Client: My target is heme oxygenase (staphylobilin-producing) from Pseudomonadota.

Target sequence: MYLTMNRFRVTRGQEQAFEDMWAARDSHLKEVEGFVAFHLVKGAVEDDHTLYASHTTWRDKASFEAWTKSEAFRKAHSGVRPNVDLYQGPPVLEVFESVLDLT

Starting nanobody: DVQLVESGGGLVQAGGSLRLSCAASGFTELVTVWYWGRQAPGKGREWVSDIDLIEGGIYYASSVKGRFTISRDNAKNTLYLQMNNLKPEDTALYYCVKQILRKNRRNLDVWGQGTQVTVSS

Here is the predicted structure of the unmutated complex.
């Protein structure tokens, strides 16, 4: 499996606004070949931010890469409106390939 | 190899406008974020605005909200920053950054050299 973690440093006090924005998104991920699961996850609470991540599981790396070139990807990035005061900086993507799967 | 070239900086009066450009070439790996940062004299680097190329979205630092607009032209492979109602505190070296996802390695930030913006009162 191939796991992606896009990490967001969400400004303190903006946690609900961030979660609401994600809940309102029209996600096309479930339609994508090789998509397995998605979780928006909340992590550590720091002085100036709360850590969140979009945790996506793909069947393999090729499925993720094909998605970045797909119509579903393009639709997810069209019509996006600017969000203000939500973040303490740019998001950071981390990627992982599983070496052991226990299911 | 990969290159980012900023342009459009200069001297402008307070209340004025400038449009910055960042031309990209040579990128073959997946770009995850393309963003503007700035560094005022004697200060640390400050994130200004970004386009998240993975999850989507355009985001602004609170200090520039409502005054600056980020955009891109995919055909020209160029990122823009429209800066309106400029203030003396906007004086800085402005640079663009692409964050790339590298195969089997840490992500890499690729930096341009920057373009100077000076706002006089």

Consultant: The structures and binding effects are all predicted rather than measured, so they may be mistaken.

Client: The first candidate is Leu53Asp in CDR2, where the leucine's backbone hydrogen-bonds to target His77. Is my colleague right that it is predicted to bind more poorly?

Consultant: Yes, predicted binding is weaker, so the starting design remains the baseline. The candidate has no reliable binding position, leaving the cause uncertain. A charge may be unwelcome beside this target helix.

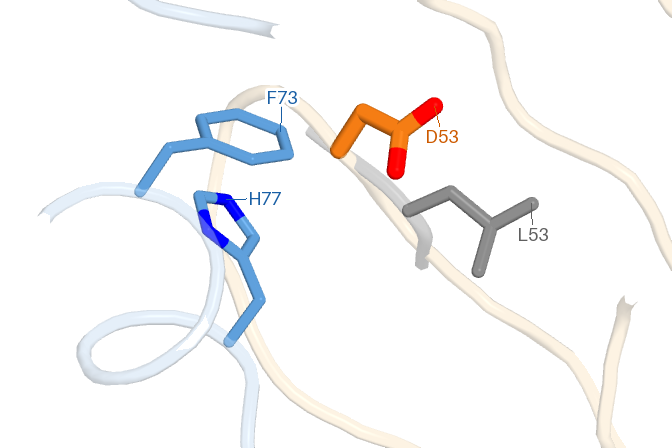
Binder Leu53Asp is shown with target Phe73 and His77, with the old side chain gray, the new one orange and target residues blue. Dashes in these pictures mark polar contacts in a single prediction; some don't hold up in repeat predictions, and the text doesn't count them.

Client: In CDR3, Gln99 only grazes target Pro91, Val92 and Leu93. Does Gln99Arg hurt or help?

Consultant: It helps predicted binding greatly and joins the baseline. Arg99 hydrogen-bonds to the backbone of target Pro91, probably because its longer side chain reaches the carbonyl. Binder Val33 also gains contact with target Pro90, while binder Asp50 packs against and hydrogen-bonds to target Tyr87.

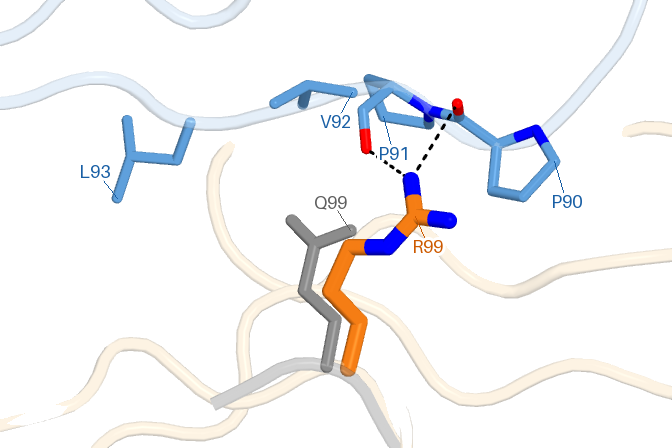
Binder Gln99Arg is shown with target Pro90, Pro91, Val92 and Leu93.

Client: Val33 in CDR1 rests on target Pro90 and Pro91, and binder Arg99 has that backbone bond. Is Val33Asp + Arg99Asp tolerated without loss of affinity?

Consultant: No, predicted affinity falls sharply, and no dependable arrangement emerges. Aspartate suits nonpolar proline rings poorly and cannot donate a hydrogen bond to a carbonyl, so either substitution could be responsible.

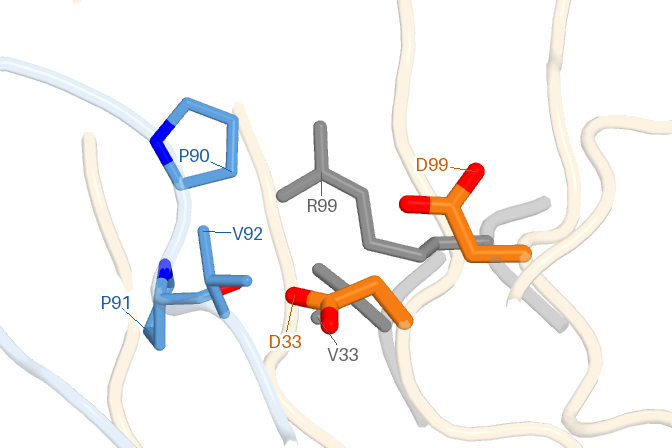
Binder Val33Asp + Arg99Asp is shown with target Pro90, Pro91 and Val92.

Client: Asp52 in CDR2 hydrogen-bonds to target Asn6 and touches Pro91. How would you categorise Asp52Tyr?

Consultant: As strongly affinity-reducing in the prediction. Tyrosine keeps both partners, but binder Asp50 loses target Tyr87, and binder Glu55 stops packing against target Asn6. Although other contacts form, the bulky ring seems to unsettle its neighbours.

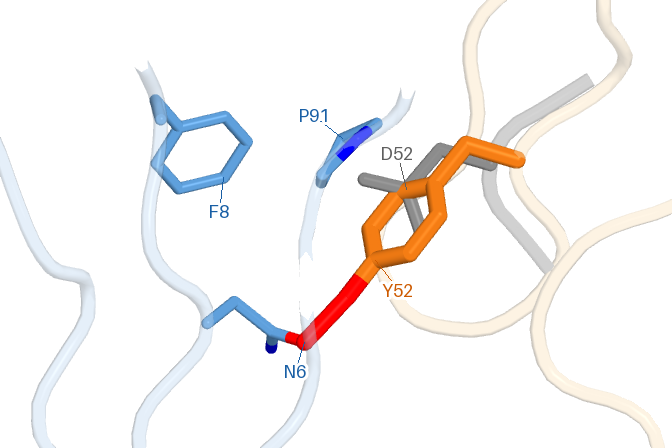
Binder Asp52Tyr is shown with target Asn6, Phe8 and Pro91.

Client: Ile54 in CDR2 touches target Leu93, and its backbone bonds to target His77. What does Ile54Phe do to the strength of the complex?

Consultant: It strengthens the modelled complex and is carried forward with Arg99. Phe54 keeps both contacts and adds target Phe64, Trp67 and Phe73. Filling this aromatic pocket apparently outweighs the contacts that binder Leu30 and Asp52 give up.

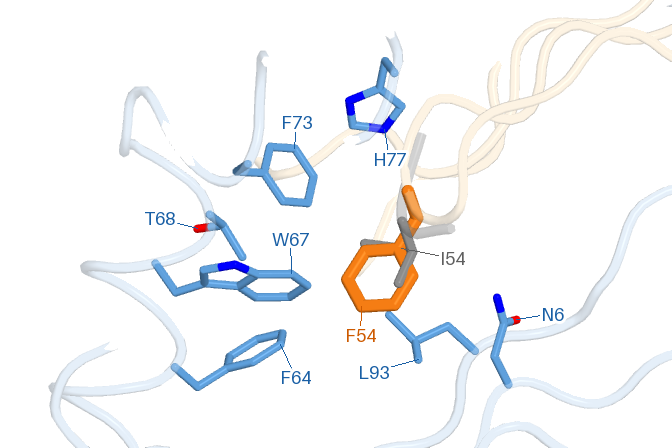
Binder Ile54Phe is shown with target residues including Phe64, Trp67, Phe73, His77 and Leu93.

Client: Next is Gly56Tyr + Arg105Leu. Gly56 in CDR2 skims target Arg25 and His77, while Arg105 in CDR3 touches target Val95 and forms a salt bridge with Glu97. My colleague expects poorer binding than the baseline. Do you agree?

Consultant: Yes, computed binding is far weaker. Tyr56 meets target His77 and Leu105 retains target Val95, but the salt bridge disappears. So do backbone bonds from binder Ile58 and Tyr60 to the target loop carrying Asn83 and Asp85. Lost charge pairing or a distorted CDR2 could each explain it.

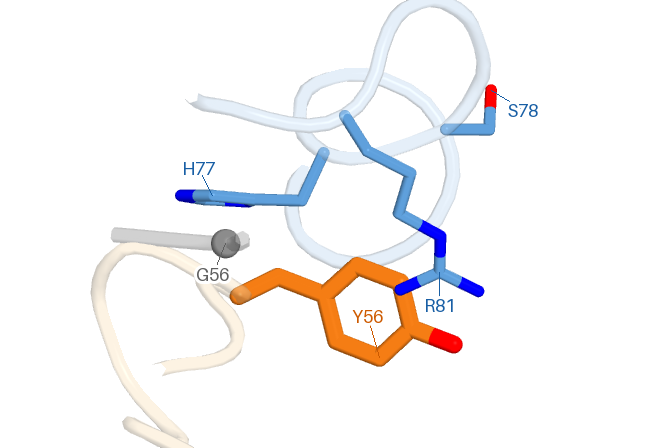
Binder Gly56Tyr is shown with target His77, Ser78 and Arg81.

Client: Asn107 in CDR3 hydrogen-bonds to the backbone of target Leu93. Say whether Asn107Thr hurts or helps.

Consultant: Neither, by prediction, so the baseline keeps asparagine. Threonine preserves the bond and packs against the same leucine, while binder Leu101 gains target Phe64. The hydroxyl seems an even exchange for the amide.

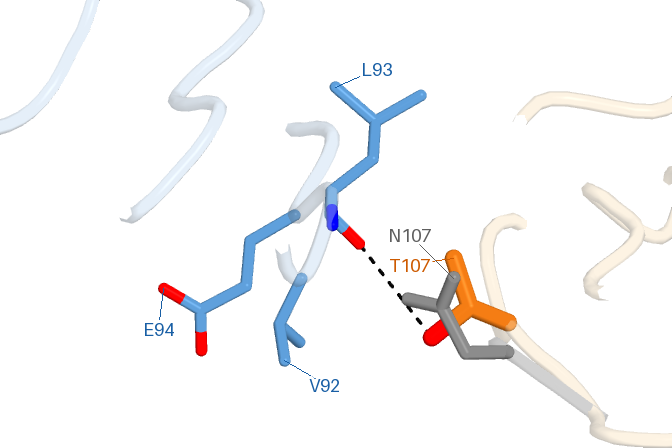
Binder Asn107Thr is shown with target Val92, Leu93 and Glu94.

Client: Is Asn107Ile, replacing that same hydrogen-bonding asparagine, tolerated?

Consultant: Yes, with predicted affinity about unchanged, and the baseline stands. Isoleucine trades the bond for packing against target Leu93, which binder Thr32 stops touching. This particular hydrogen bond appears dispensable.

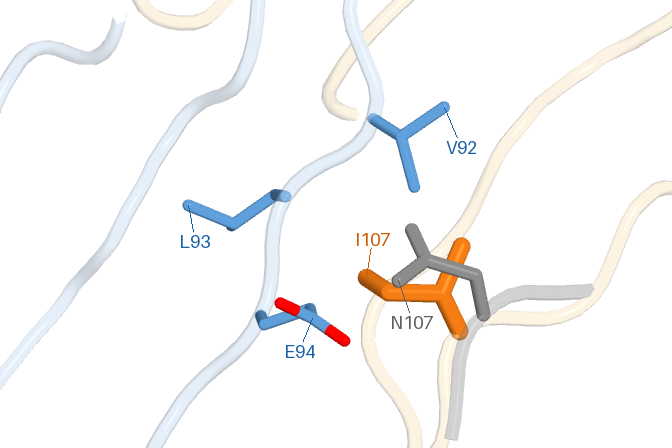
Binder Asn107Ile is shown with target Val92, Leu93 and Glu94.

Client: In the baseline, Arg99 now bonds to the backbones of target Pro90 and Pro91. Is Arg99Gly affinity-enhancing, reducing or neutral?

Consultant: It is predicted to reduce affinity severely. Glycine makes no lasting target contact, and the neighbouring gains that arrived with arginine, at binder Val33 and Asp50, vanish too. That suggests arginine both grips the target loop and steadies the surrounding interface.

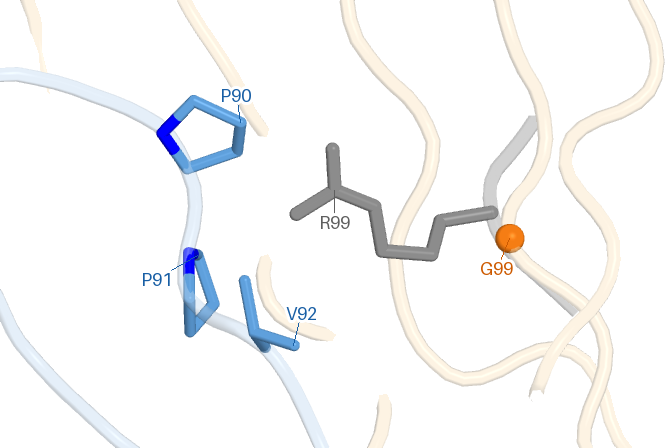
Binder Arg99Gly is shown with target Pro90, Pro91 and Val92.

Client: Thr32 in CDR1 touches target Leu93. Glu55 in CDR2 hydrogen-bonds to target Asn6 and Ser54, lies against Phe8 and Trp22, and bonds through its backbone to Arg25. What does Thr32Leu + Glu55Tyr do to the complex?

Consultant: It greatly weakens predicted binding, and the binder cannot be placed with any certainty. Tyrosine may not fit the glutamate's polar network, but the leucine could also contribute.

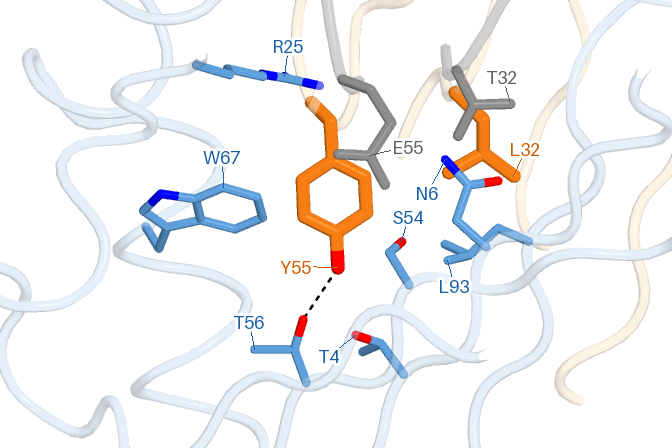
Binder Thr32Leu + Glu55Tyr is shown with target residues including Asn6, Arg25, Ser54 and Leu93.

Client: Consider Tyr59Met + Arg99Trp. Tyr59 in CDR2 contacts target Met21, Asn83, Leu86 and Tyr87, and binder Arg99 holds the proline backbones. Would it bind more poorly, as my colleague thinks?

Consultant: Yes, it is expected to bind far more poorly, and its contacts are too uncertain to describe. Methionine lacks tyrosine's broad ring, and tryptophan probably cannot reproduce arginine's bonds, but their effects cannot be separated.

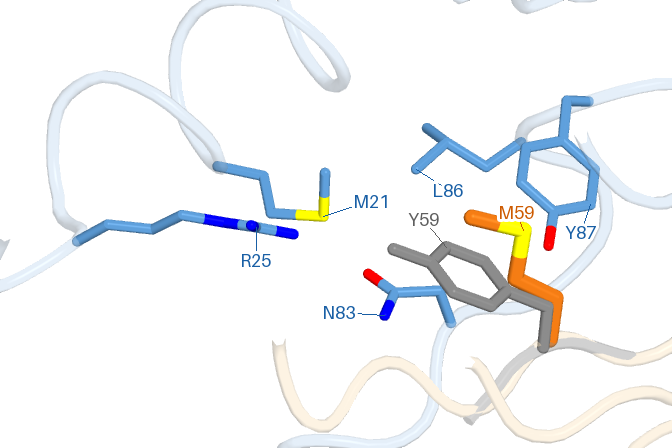
Binder Tyr59Met, laid onto the baseline's pose, is shown with target Met21, Arg25, Asn83, Leu86 and Tyr87.

Client: Gly57 in CDR2 just brushes target Val80. Does Gly57Met help or hurt?

Consultant: It hurts predicted binding badly. Methionine reaches target Phe8, Met21 and Trp22, yet binder Trp47 and Asp50 lose packing against target Tyr87, and binder Ile58 loses a bond to target Asn83. Making room for a side chain here probably costs more than the hydrophobic contacts return.

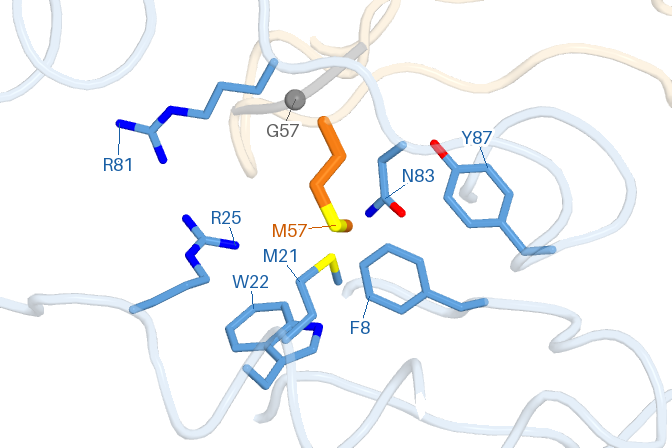
Binder Gly57Met is shown with target residues including Phe8, Met21, Trp22, Asn83 and Tyr87.

Client: Back to binder Tyr59, which spans target Met21 and the loop around Leu86. Is Tyr59Ile tolerated?

Consultant: No, much of the predicted affinity is lost. Isoleucine keeps only target Tyr87, which binder Trp47 and Asp50 no longer contact. A short, branched side chain seemingly cannot cover the surface that the ring does.

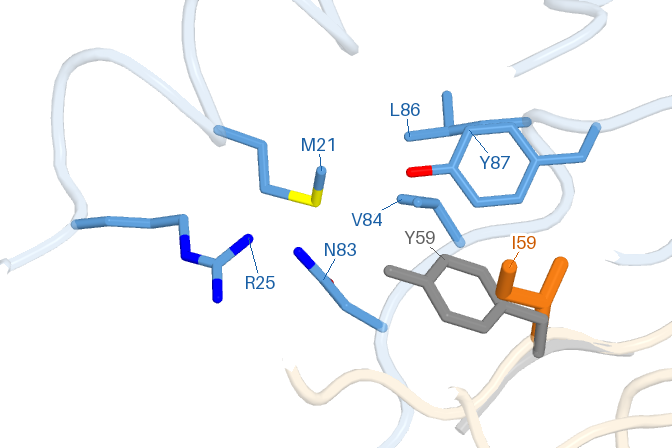
Binder Tyr59Ile is shown with target residues including Met21, Asn83, Leu86 and Tyr87.

Client: Categorise Val33Ile, at the CDR1 valine resting on target Pro90 and Pro91.

Consultant: Affinity-reducing, as modelled. The binder shifts, isoleucine hardly meets either proline, and binder Tyr35 and Trp47 lose contacts along that target loop. The site appears too snug for an extra carbon.

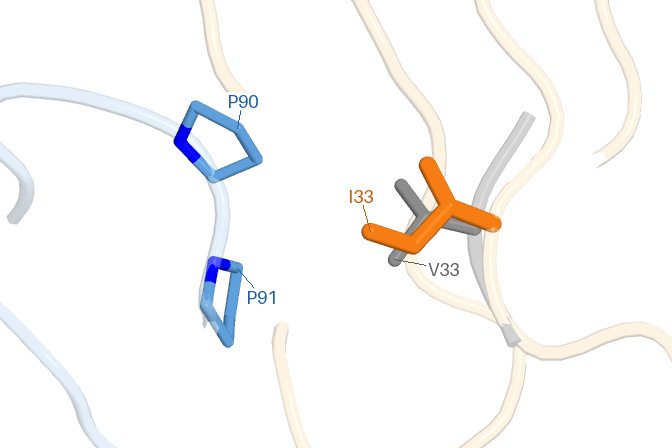
Binder Val33Ile is shown with target Pro90 and Pro91.

Client: Ile58 in CDR2 touches target Val80 and pairs backbones with target Asn83. How does Ile58Leu affect the strength of the complex?

Consultant: The computed complex is much weaker. Leucine only grazes target Arg81, the backbone pairing is gone, and binder Asp50 loses target Tyr87. Isoleucine branches closer to the backbone, which may favour the extended shape that pairing needs.

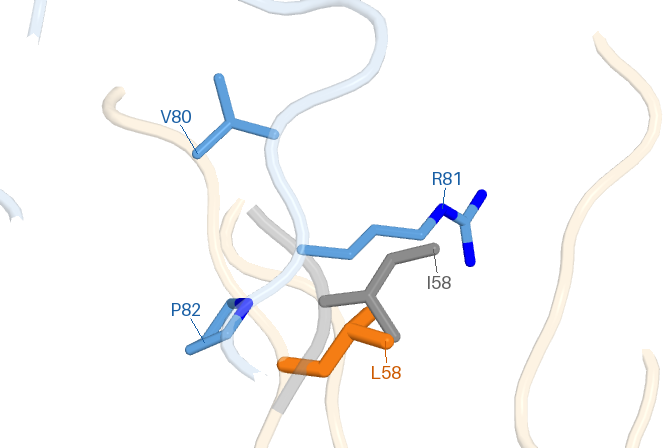
Binder Ile58Leu is shown with target Val80, Arg81 and Pro82.

Client: Take Arg102Thr + Asn107Thr in CDR3. Arg102 has no persistent target contact, and Asn107 bonds to the backbone of target Leu93. My colleague expects poorer binding. What is your opinion?

Consultant: It is predicted to bind more strongly and becomes the baseline. Thr107 keeps the bond, Thr102 makes no regular contact, and binder Leu101 gains target Phe64. Asn107Thr alone shows that same gain yet is neutral, so Arg102Thr seems to matter, alone or in combination. The contacts do not explain why.

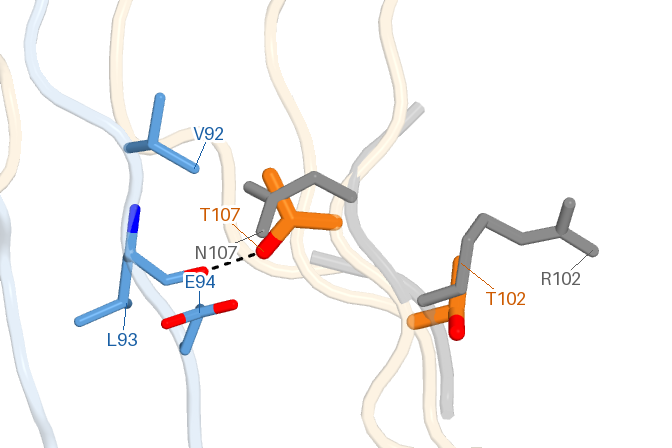
Binder Arg102Thr + Asn107Thr is shown with target Val92, Leu93 and Glu94.

Client: Which design is best overall?

Consultant: The one carrying Ile54Phe + Gln99Arg + Arg102Thr + Asn107Thr, which is predicted to bind far better than the start.

Its sequence: DVQLVESGGGLVQAGGSLRLSCAASGFTELVTVWYWGRQAPGKGREWVSDIDLFEGGIYYASSVKGRFTISRDNAKNTLYLQMNNLKPEDTALYYCVKRILTKNRRTLDVWGQGTQVTVSS

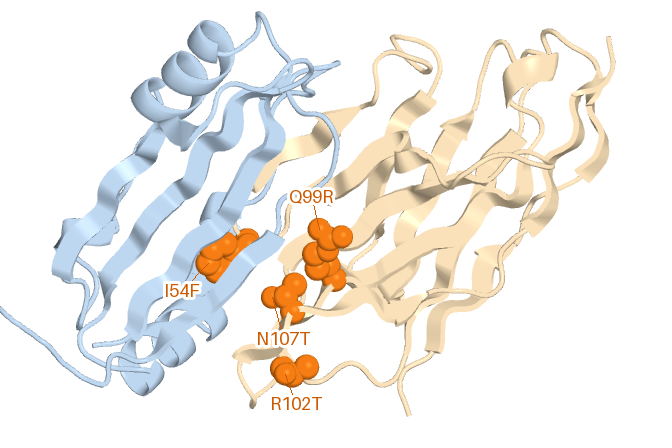
The whole final complex is shown with the target pale blue, the binder pale orange and the side chains that differ from the start as orange spheres.

Client: What does this target want from a binder?

Consultant: The predictions favour a close fit along the target loop from Asn83 to Pro91. On the binder, that means arginine at 99 to reach backbone carbonyls, a compact valine at 33 against the prolines, isoleucine at 58 for backbone pairing alongside Tyr60, and a broad tyrosine at 59. Binder Trp47 and Asp50 hold target Tyr87, and losing their contacts repeatedly accompanies weaker predicted binding.

Elsewhere, they favour phenylalanine at binder position 54 in the target's aromatic pocket. Binder Glu55 and Arg105 supply polar contacts that look worth keeping, though each is only replaced alongside another residue. Binder position 107 is permissive, and threonines at 102 and 107 help together.

The predictions argue against bulk at binder positions 52 and 57, and possibly 56, and against aspartate at 53. Even conservative substitutions at 33 and 58 are costly, and new contacts are unlikely to pay if they loosen the hold on that target loop.